# Nanobody substitutions against a Cellulomonas PKD domain-containing protein

The target was a PKD domain-containing protein from Cellulomonas.

Target sequence: MLVTKPVIVFTEPADREFSVALLDAYDVDVIVSPREYSWTFGDGETLTTTDPGRPYPAFDLTHKYSQLGTAQISLTTTWTAKYRVDTDPLLLWRDADGNAVTVHAGVEFEVIELRSKLVG

Starting nanobody, numbered sequentially: QVQLQESGGGLVQPGGSLRLSCAASGTIDVFNTMGWYRQAPGKERELVASIIPSMIPLYAESVEGRFTISRDNVKNTLYLQMNSLKPEDTAMYYCRDVNSKSWGQGTQVTVSS

All structures and effects on binding were computed, and none was tested experimentally.

## Thr33→Asn and Arg96→Leu

After Thr33→Asn and Arg96→Leu, the interface was predicted to be less stable than in the starting design, which remained the template. In CDR1, Asn33 still packed against target Val20, although its amide may suit that nonpolar partner less well. In CDR3, Leu96 lost arginine's marginal contact with target Leu23.

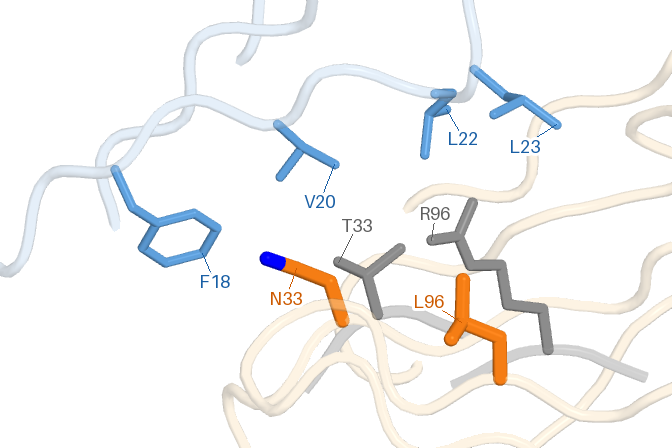
Thr33→Asn and Arg96→Leu, with old side chains gray, new ones orange and target residues, including Val20 and Leu23, blue. In every panel, a dashed line is a polar contact in that particular model; the description keeps to bonds found in a majority of the models.

## Pro53→Ile, Met55→Ser and Arg96→Tyr

Together, Pro53→Ile, Met55→Ser and Arg96→Tyr boosted predicted binding, and this mutant became the template. In CDR2, Ile53 reached target Val30 as well as Phe18, while the shorter Ser55 retained only target Ala100. Tyr96 packed against target Leu23, plausibly a better partner for a ring than for charged arginine. Hydrogen bonds also appeared from binder Tyr37 to the target Leu23 backbone and from binder Ser50 to target Tyr26.

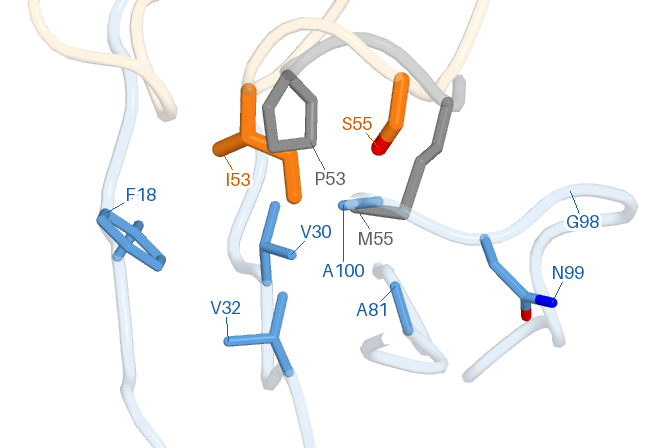
Met55→Ser and Pro53→Ile with target Phe18, Val30 and Ala100.

## Val30→Ile and Ile53→Leu

When Val30→Ile and Ile53→Leu were made in the binder, predicted affinity slipped. Ile30 gave up valine's packing against target Thr102 and only grazed Val101. Leu53, branched differently from isoleucine, kept target Phe18 but exchanged target Val30 for Ala100.

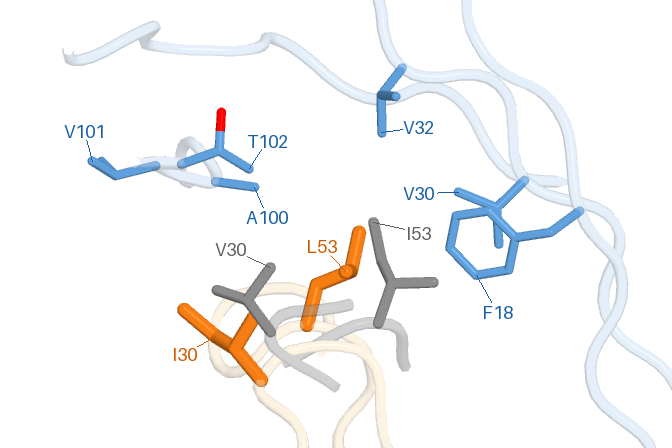
Ile53→Leu and Val30→Ile with target Phe18, Val30, Ala100 and Thr102.

## Thr33→Val, Ser55→Tyr and Ile56→Thr

The next mutant combined Thr33→Val, Ser55→Tyr and Ile56→Thr. Relative to the template, its computed affinity was greatly lowered. Val33 kept threonine's partners, but bulky Tyr55 left target Ala100 and merely brushed Asp97 and Asn99. Thr56 still met target Tyr83 and Ala96 and added a hydrogen bond to the Asp97 backbone, which may not have compensated for its smaller nonpolar surface.

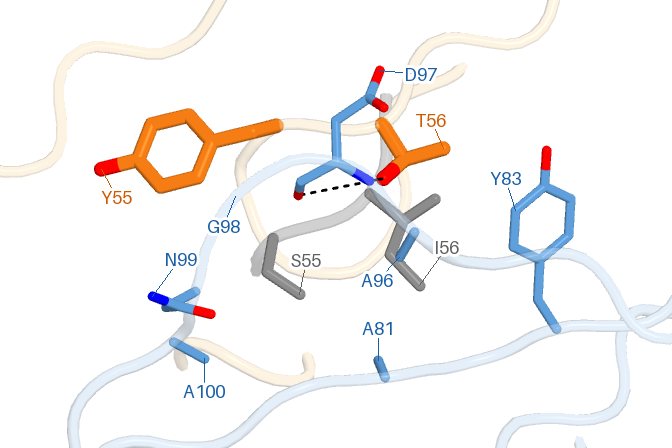
Ile56→Thr and Ser55→Tyr with target Tyr83, Ala96, Asp97 and Asn99.

## Phe31→Val, Thr33→Tyr and Ile53→His

With Phe31→Val, Thr33→Tyr and Ile53→His, predicted binding fell far below the template's. No reliable binding pose emerged, so the new contacts were unknown. Phe31 had spanned target Arg16, Phe18, Val32, Trp79 and Thr102, a surface probably too broad for valine.

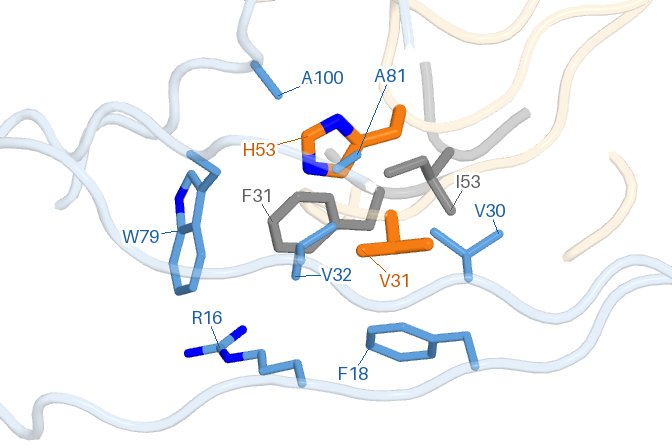
Phe31→Val and Ile53→His with target Arg16, Phe18, Val32 and Trp79.

## Ile56→Leu and Tyr96→Arg

After Ile56→Leu and Tyr96→Arg, the modeled interface was far less stable. Leu56 retained target Tyr83 and Ala96. The restored Arg96 scarcely reached target Leu23, and binder Tyr37 lost its hydrogen bond there, suggesting that Tyr96 had supported this bond.

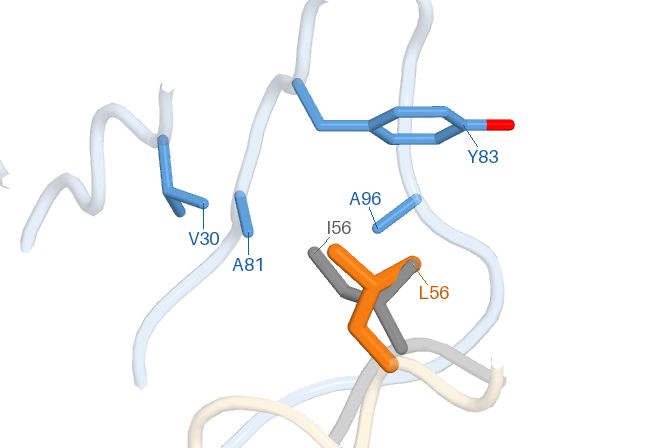
Ile56→Leu with target Val30, Ala81, Tyr83 and Ala96.

## Phe31→Met and Leu58→Val

Phe31→Met with Leu58→Val sharply reduced predicted binding. Flexible Met31 kept only target Trp79 and Thr102 among the ring's former partners. The shorter Val58 held target Tyr26 but no longer reached Tyr83, so both positions lost packing.

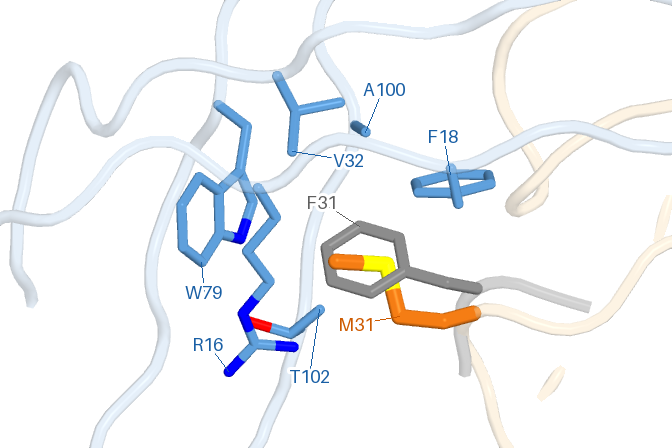
Phe31→Met with target Phe18, Val32, Trp79 and Thr102.

## Phe31→Tyr and Tyr96→Gly

When Phe31→Tyr and Tyr96→Gly were introduced, expected affinity declined. Tyr31 contacted only target Phe18, perhaps because its hydroxyl fitted poorly in the largely nonpolar site. Gly96 had no side chain to offer target Leu23, and the hydrogen bond from binder Tyr37 disappeared again.

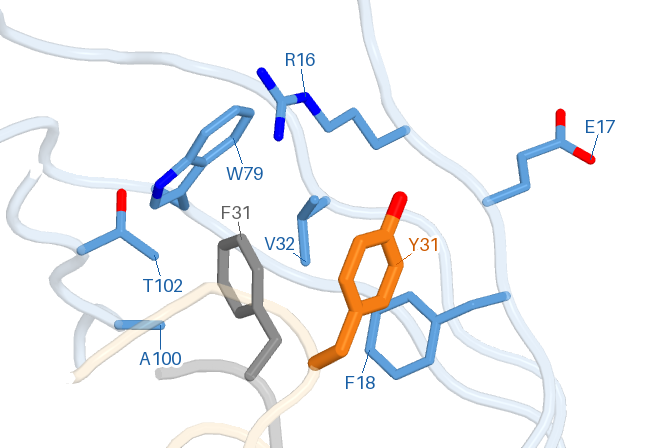
Phe31→Tyr with target Arg16, Phe18, Val32 and Trp79.

## Ser50→Gly, Ile52→Leu and Leu58→Tyr

Another mutant carried Ser50→Gly, Ile52→Leu and Leu58→Tyr. Its predicted affinity was much lower than the template's, and it could not be placed reliably on the target. Ser50 had hydrogen-bonded to target Tyr26, Ile52 had met target Val28, and Leu58 had bridged target Tyr26 and Tyr83. Removing the hydroxyl and reshaping its neighbors may have disrupted this fit.

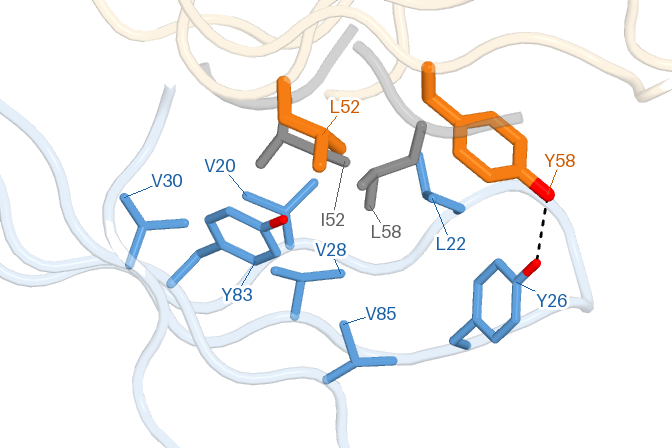
Ile52→Leu and Leu58→Tyr with target Tyr26, Val28 and Tyr83.

## Ile52→Phe and Leu58→Asn

With Ile52→Phe and Leu58→Asn, the nanobody ranked far below the template in predicted binding. Its pose was again unresolved. Phenylalanine may have crowded target Val28, while polar asparagine would offer less hydrophobic surface to target Tyr26 and Tyr83.

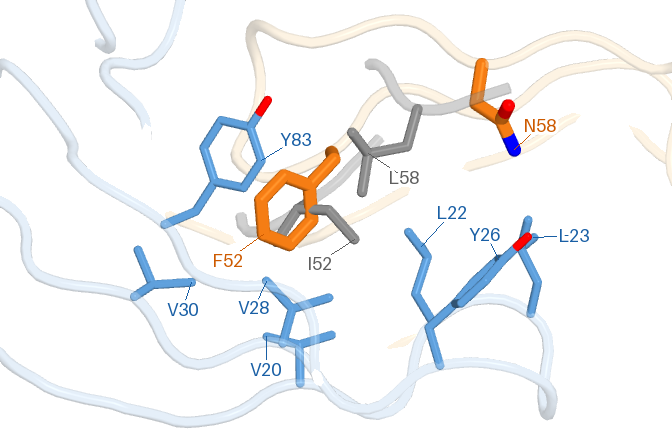
Ile52→Phe and Leu58→Asn with target Leu22, Tyr26, Val28 and Tyr83.

## Phe31→Trp and Ile53→Leu

After Phe31→Trp and Ile53→Leu, the interface was predicted to be more stable, and both entered the template. The larger ring of Trp31 kept target Phe18, Val32, Trp79 and Thr102 and exchanged Arg16 for Ala100. Leu53 added target Val20 to Phe18 and Val30. Because Leu53 had also occurred in an unfavorable mutant, any benefit from it may have depended on context.

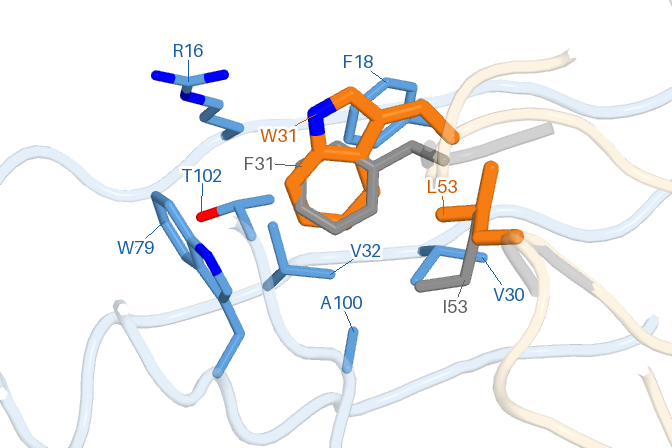
Phe31→Trp and Ile53→Leu with target Phe18, Val32, Trp79 and Ala100.

## Leu53→Ala and Pro57→Lys

Leu53→Ala with Pro57→Lys boosted modeled binding, giving a new template. Ala53 surrendered leucine's packing and only skimmed target Phe18, Val32 and Ala100, while neither residue at position 57 made a persistent contact. Binder Ser55 shifted from target Ala100 to Gly98 and Asn99. The contacts did not explain the gain, although replacing proline may have relaxed the CDR2 backbone.

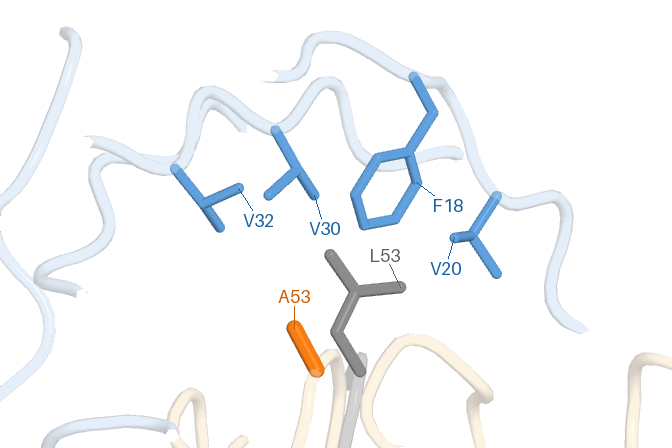
Leu53→Ala with target Phe18, Val20, Val30 and Val32.

## Val30→Asn and Val98→Trp

When the binder received Val30→Asn and Val98→Trp, its predicted affinity slipped. Asn30 traded packing against target Thr102 for a hydrogen bond to the Val101 backbone. Trp98 replaced glancing contacts with packing against target Leu22 and Leu23 and a hydrogen bond to the Ala21 backbone. Losses elsewhere may have outweighed these additions: binder Thr33 left target Leu22, and binder Leu47 and Ser50 lost their interactions with target Tyr26.

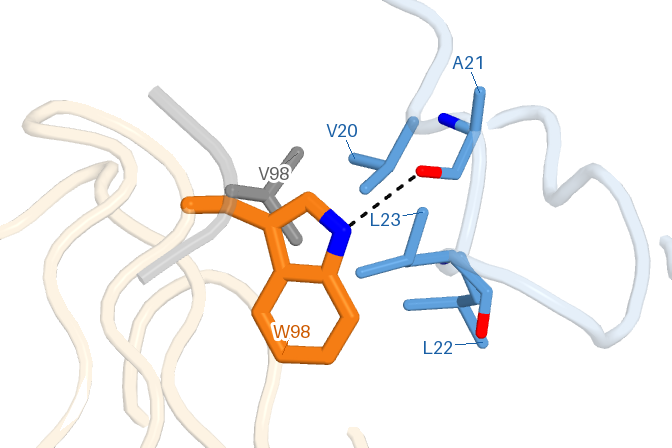
Val98→Trp with target Ala21, Leu22 and Leu23.

## Ser54→Asn and Ile56→Leu

Ser54→Asn was next paired with Ile56→Leu. Computed affinity was lowered relative to the template. Position 54 stayed peripheral, near target Asn99. Leu56 kept target Tyr83 but exchanged target Val30 and Ala81 for Ala96, suggesting that isoleucine's branching fitted this patch better.

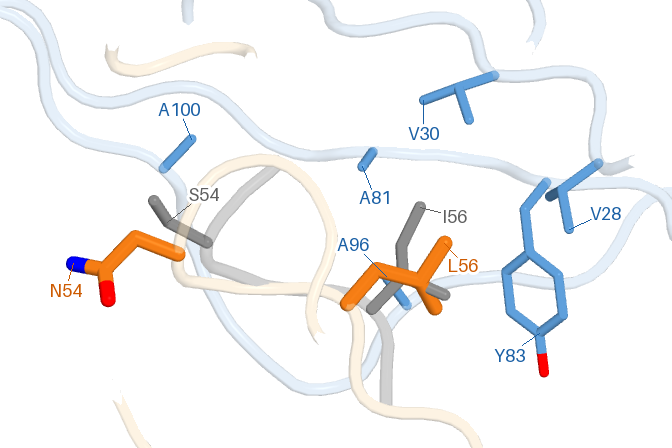
Ile56→Leu and Ser54→Asn with target Val30, Ala81, Tyr83 and Ala96.

## Ser55→Thr and Ile56→Val

With Ser55→Thr and Ile56→Val, predicted binding was about level with the template, which was retained. Thr55 added target Ala81 and Ala100 and a hydrogen bond to the Gly98 backbone. Val56 kept target Val30 and Tyr83 but lost Ala81. Binder Thr33 also left target Leu22 and binder Ser50 lost its hydrogen bond, so gains and losses may have balanced.

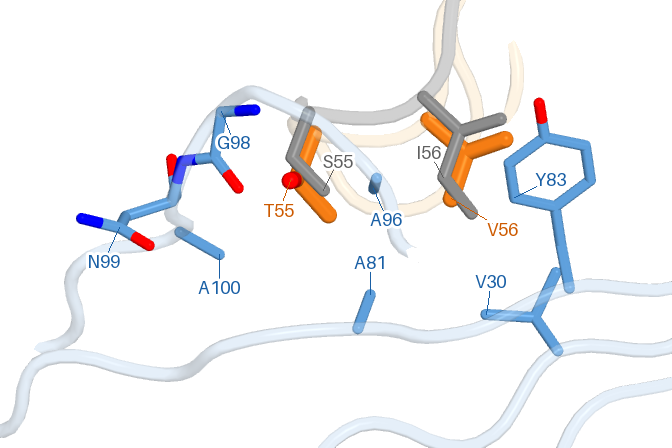
Ser55→Thr and Ile56→Val with target Ala81, Tyr83, Gly98 and Ala100.

## Trp31→Phe, Ala53→Leu and Ser55→Ile

After Trp31→Phe, Ala53→Leu and Ser55→Ile, the modeled interface was less stable. Phe31 gained target Phe18 but lost Arg16 and Ala100. Leu53 packed against target Phe18 and Ala100, and Ile55 added target Ala96 and Ala100. Binder Ile56 lost target Ala81, possibly displaced by its larger neighbors.

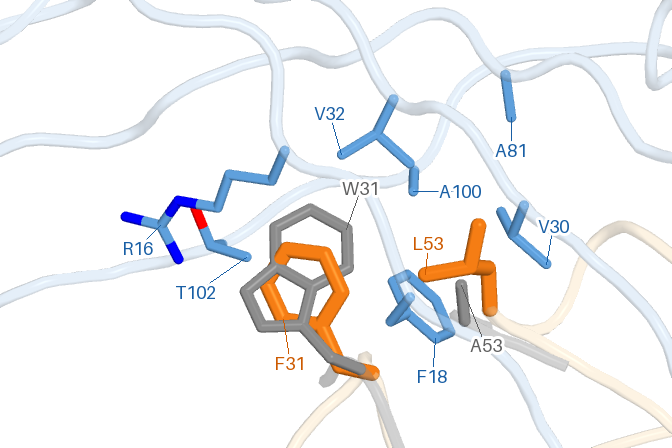
Trp31→Phe and Ala53→Leu with target Arg16, Phe18 and Ala100.

## Thr33→Leu and Ser50→Arg

Thr33→Leu with Ser50→Arg greatly reduced predicted binding, and no dependable pose was obtained. Both original side chains were small and lay against target Leu22. Their replacements may have been too large, and arginine would also have brought a charge to a nonpolar surface.

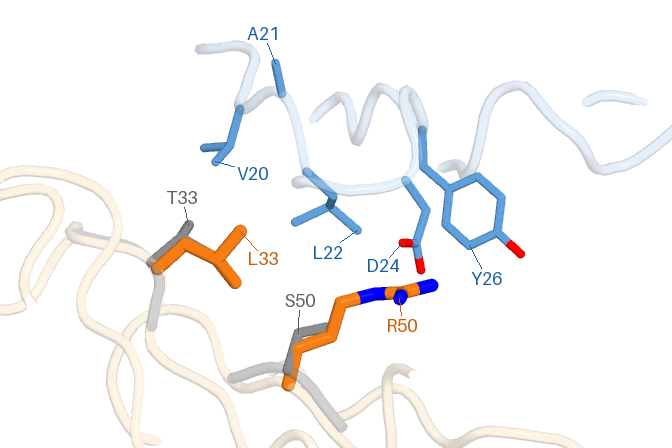
Thr33→Leu and Ser50→Arg with target Val20, Leu22 and Tyr26.

## Final design and target preferences

The best design was the template established by Leu53→Ala and Pro57→Lys. It differed from the start by Phe31→Trp, Pro53→Ala, Met55→Ser, Pro57→Lys and Arg96→Tyr, and was predicted to bind far better, with a confidently modeled interface.

Final sequence: QVQLQESGGGLVQPGGSLRLSCAASGTIDVWNTMGWYRQAPGKERELVASIIASSIKLYAESVEGRFTISRDNVKNTLYLQMNSLKPEDTAMYYCYDVNSKSWGQGTQVTVSS

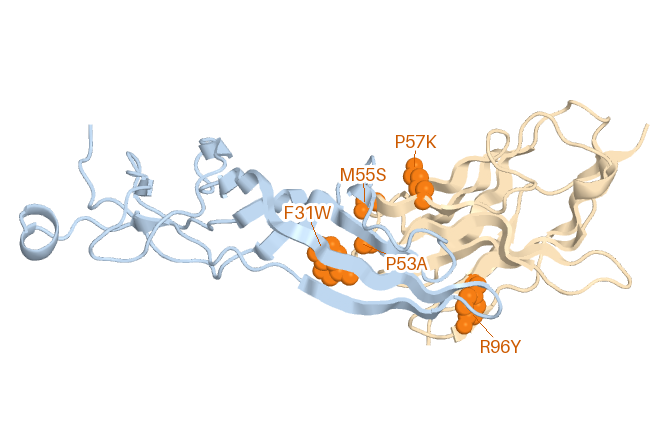
The final complex, with the target pale blue, the binder pale orange and side chains that differ from the start as orange spheres.

Because substitutions were always combined, preferences at single positions remained inferences. The predictions favored a large aromatic residue at binder position 31, with tryptophan covering target Arg16, Val32, Trp79, Ala100 and Thr102. They also favored Tyr96, which joined framework Tyr37 and Trp103 around target Leu23. Nearby, binder Leu47 packed against target Leu22, Ala25 and Tyr26, and binder Arg45 formed a salt bridge with target Asp24.

Elsewhere in the binder, the models favored small hydroxyl residues at positions 33 and 50 beside target Leu22, and aliphatic Ile52, Ile56 and Leu58 across target Tyr26, Val28, Val30, Ala81 and Tyr83. Serine suited position 55 beside target Gly98 and Asn99, threonine was tolerated there together with Val56, and position 53 did not require bulk. The predictions disfavored mutants with valine, methionine or tyrosine at 31, loss of Tyr96, leucine or threonine at 56, tyrosine or isoleucine at 55, or any tested replacement at 33, 50, 52 or 58.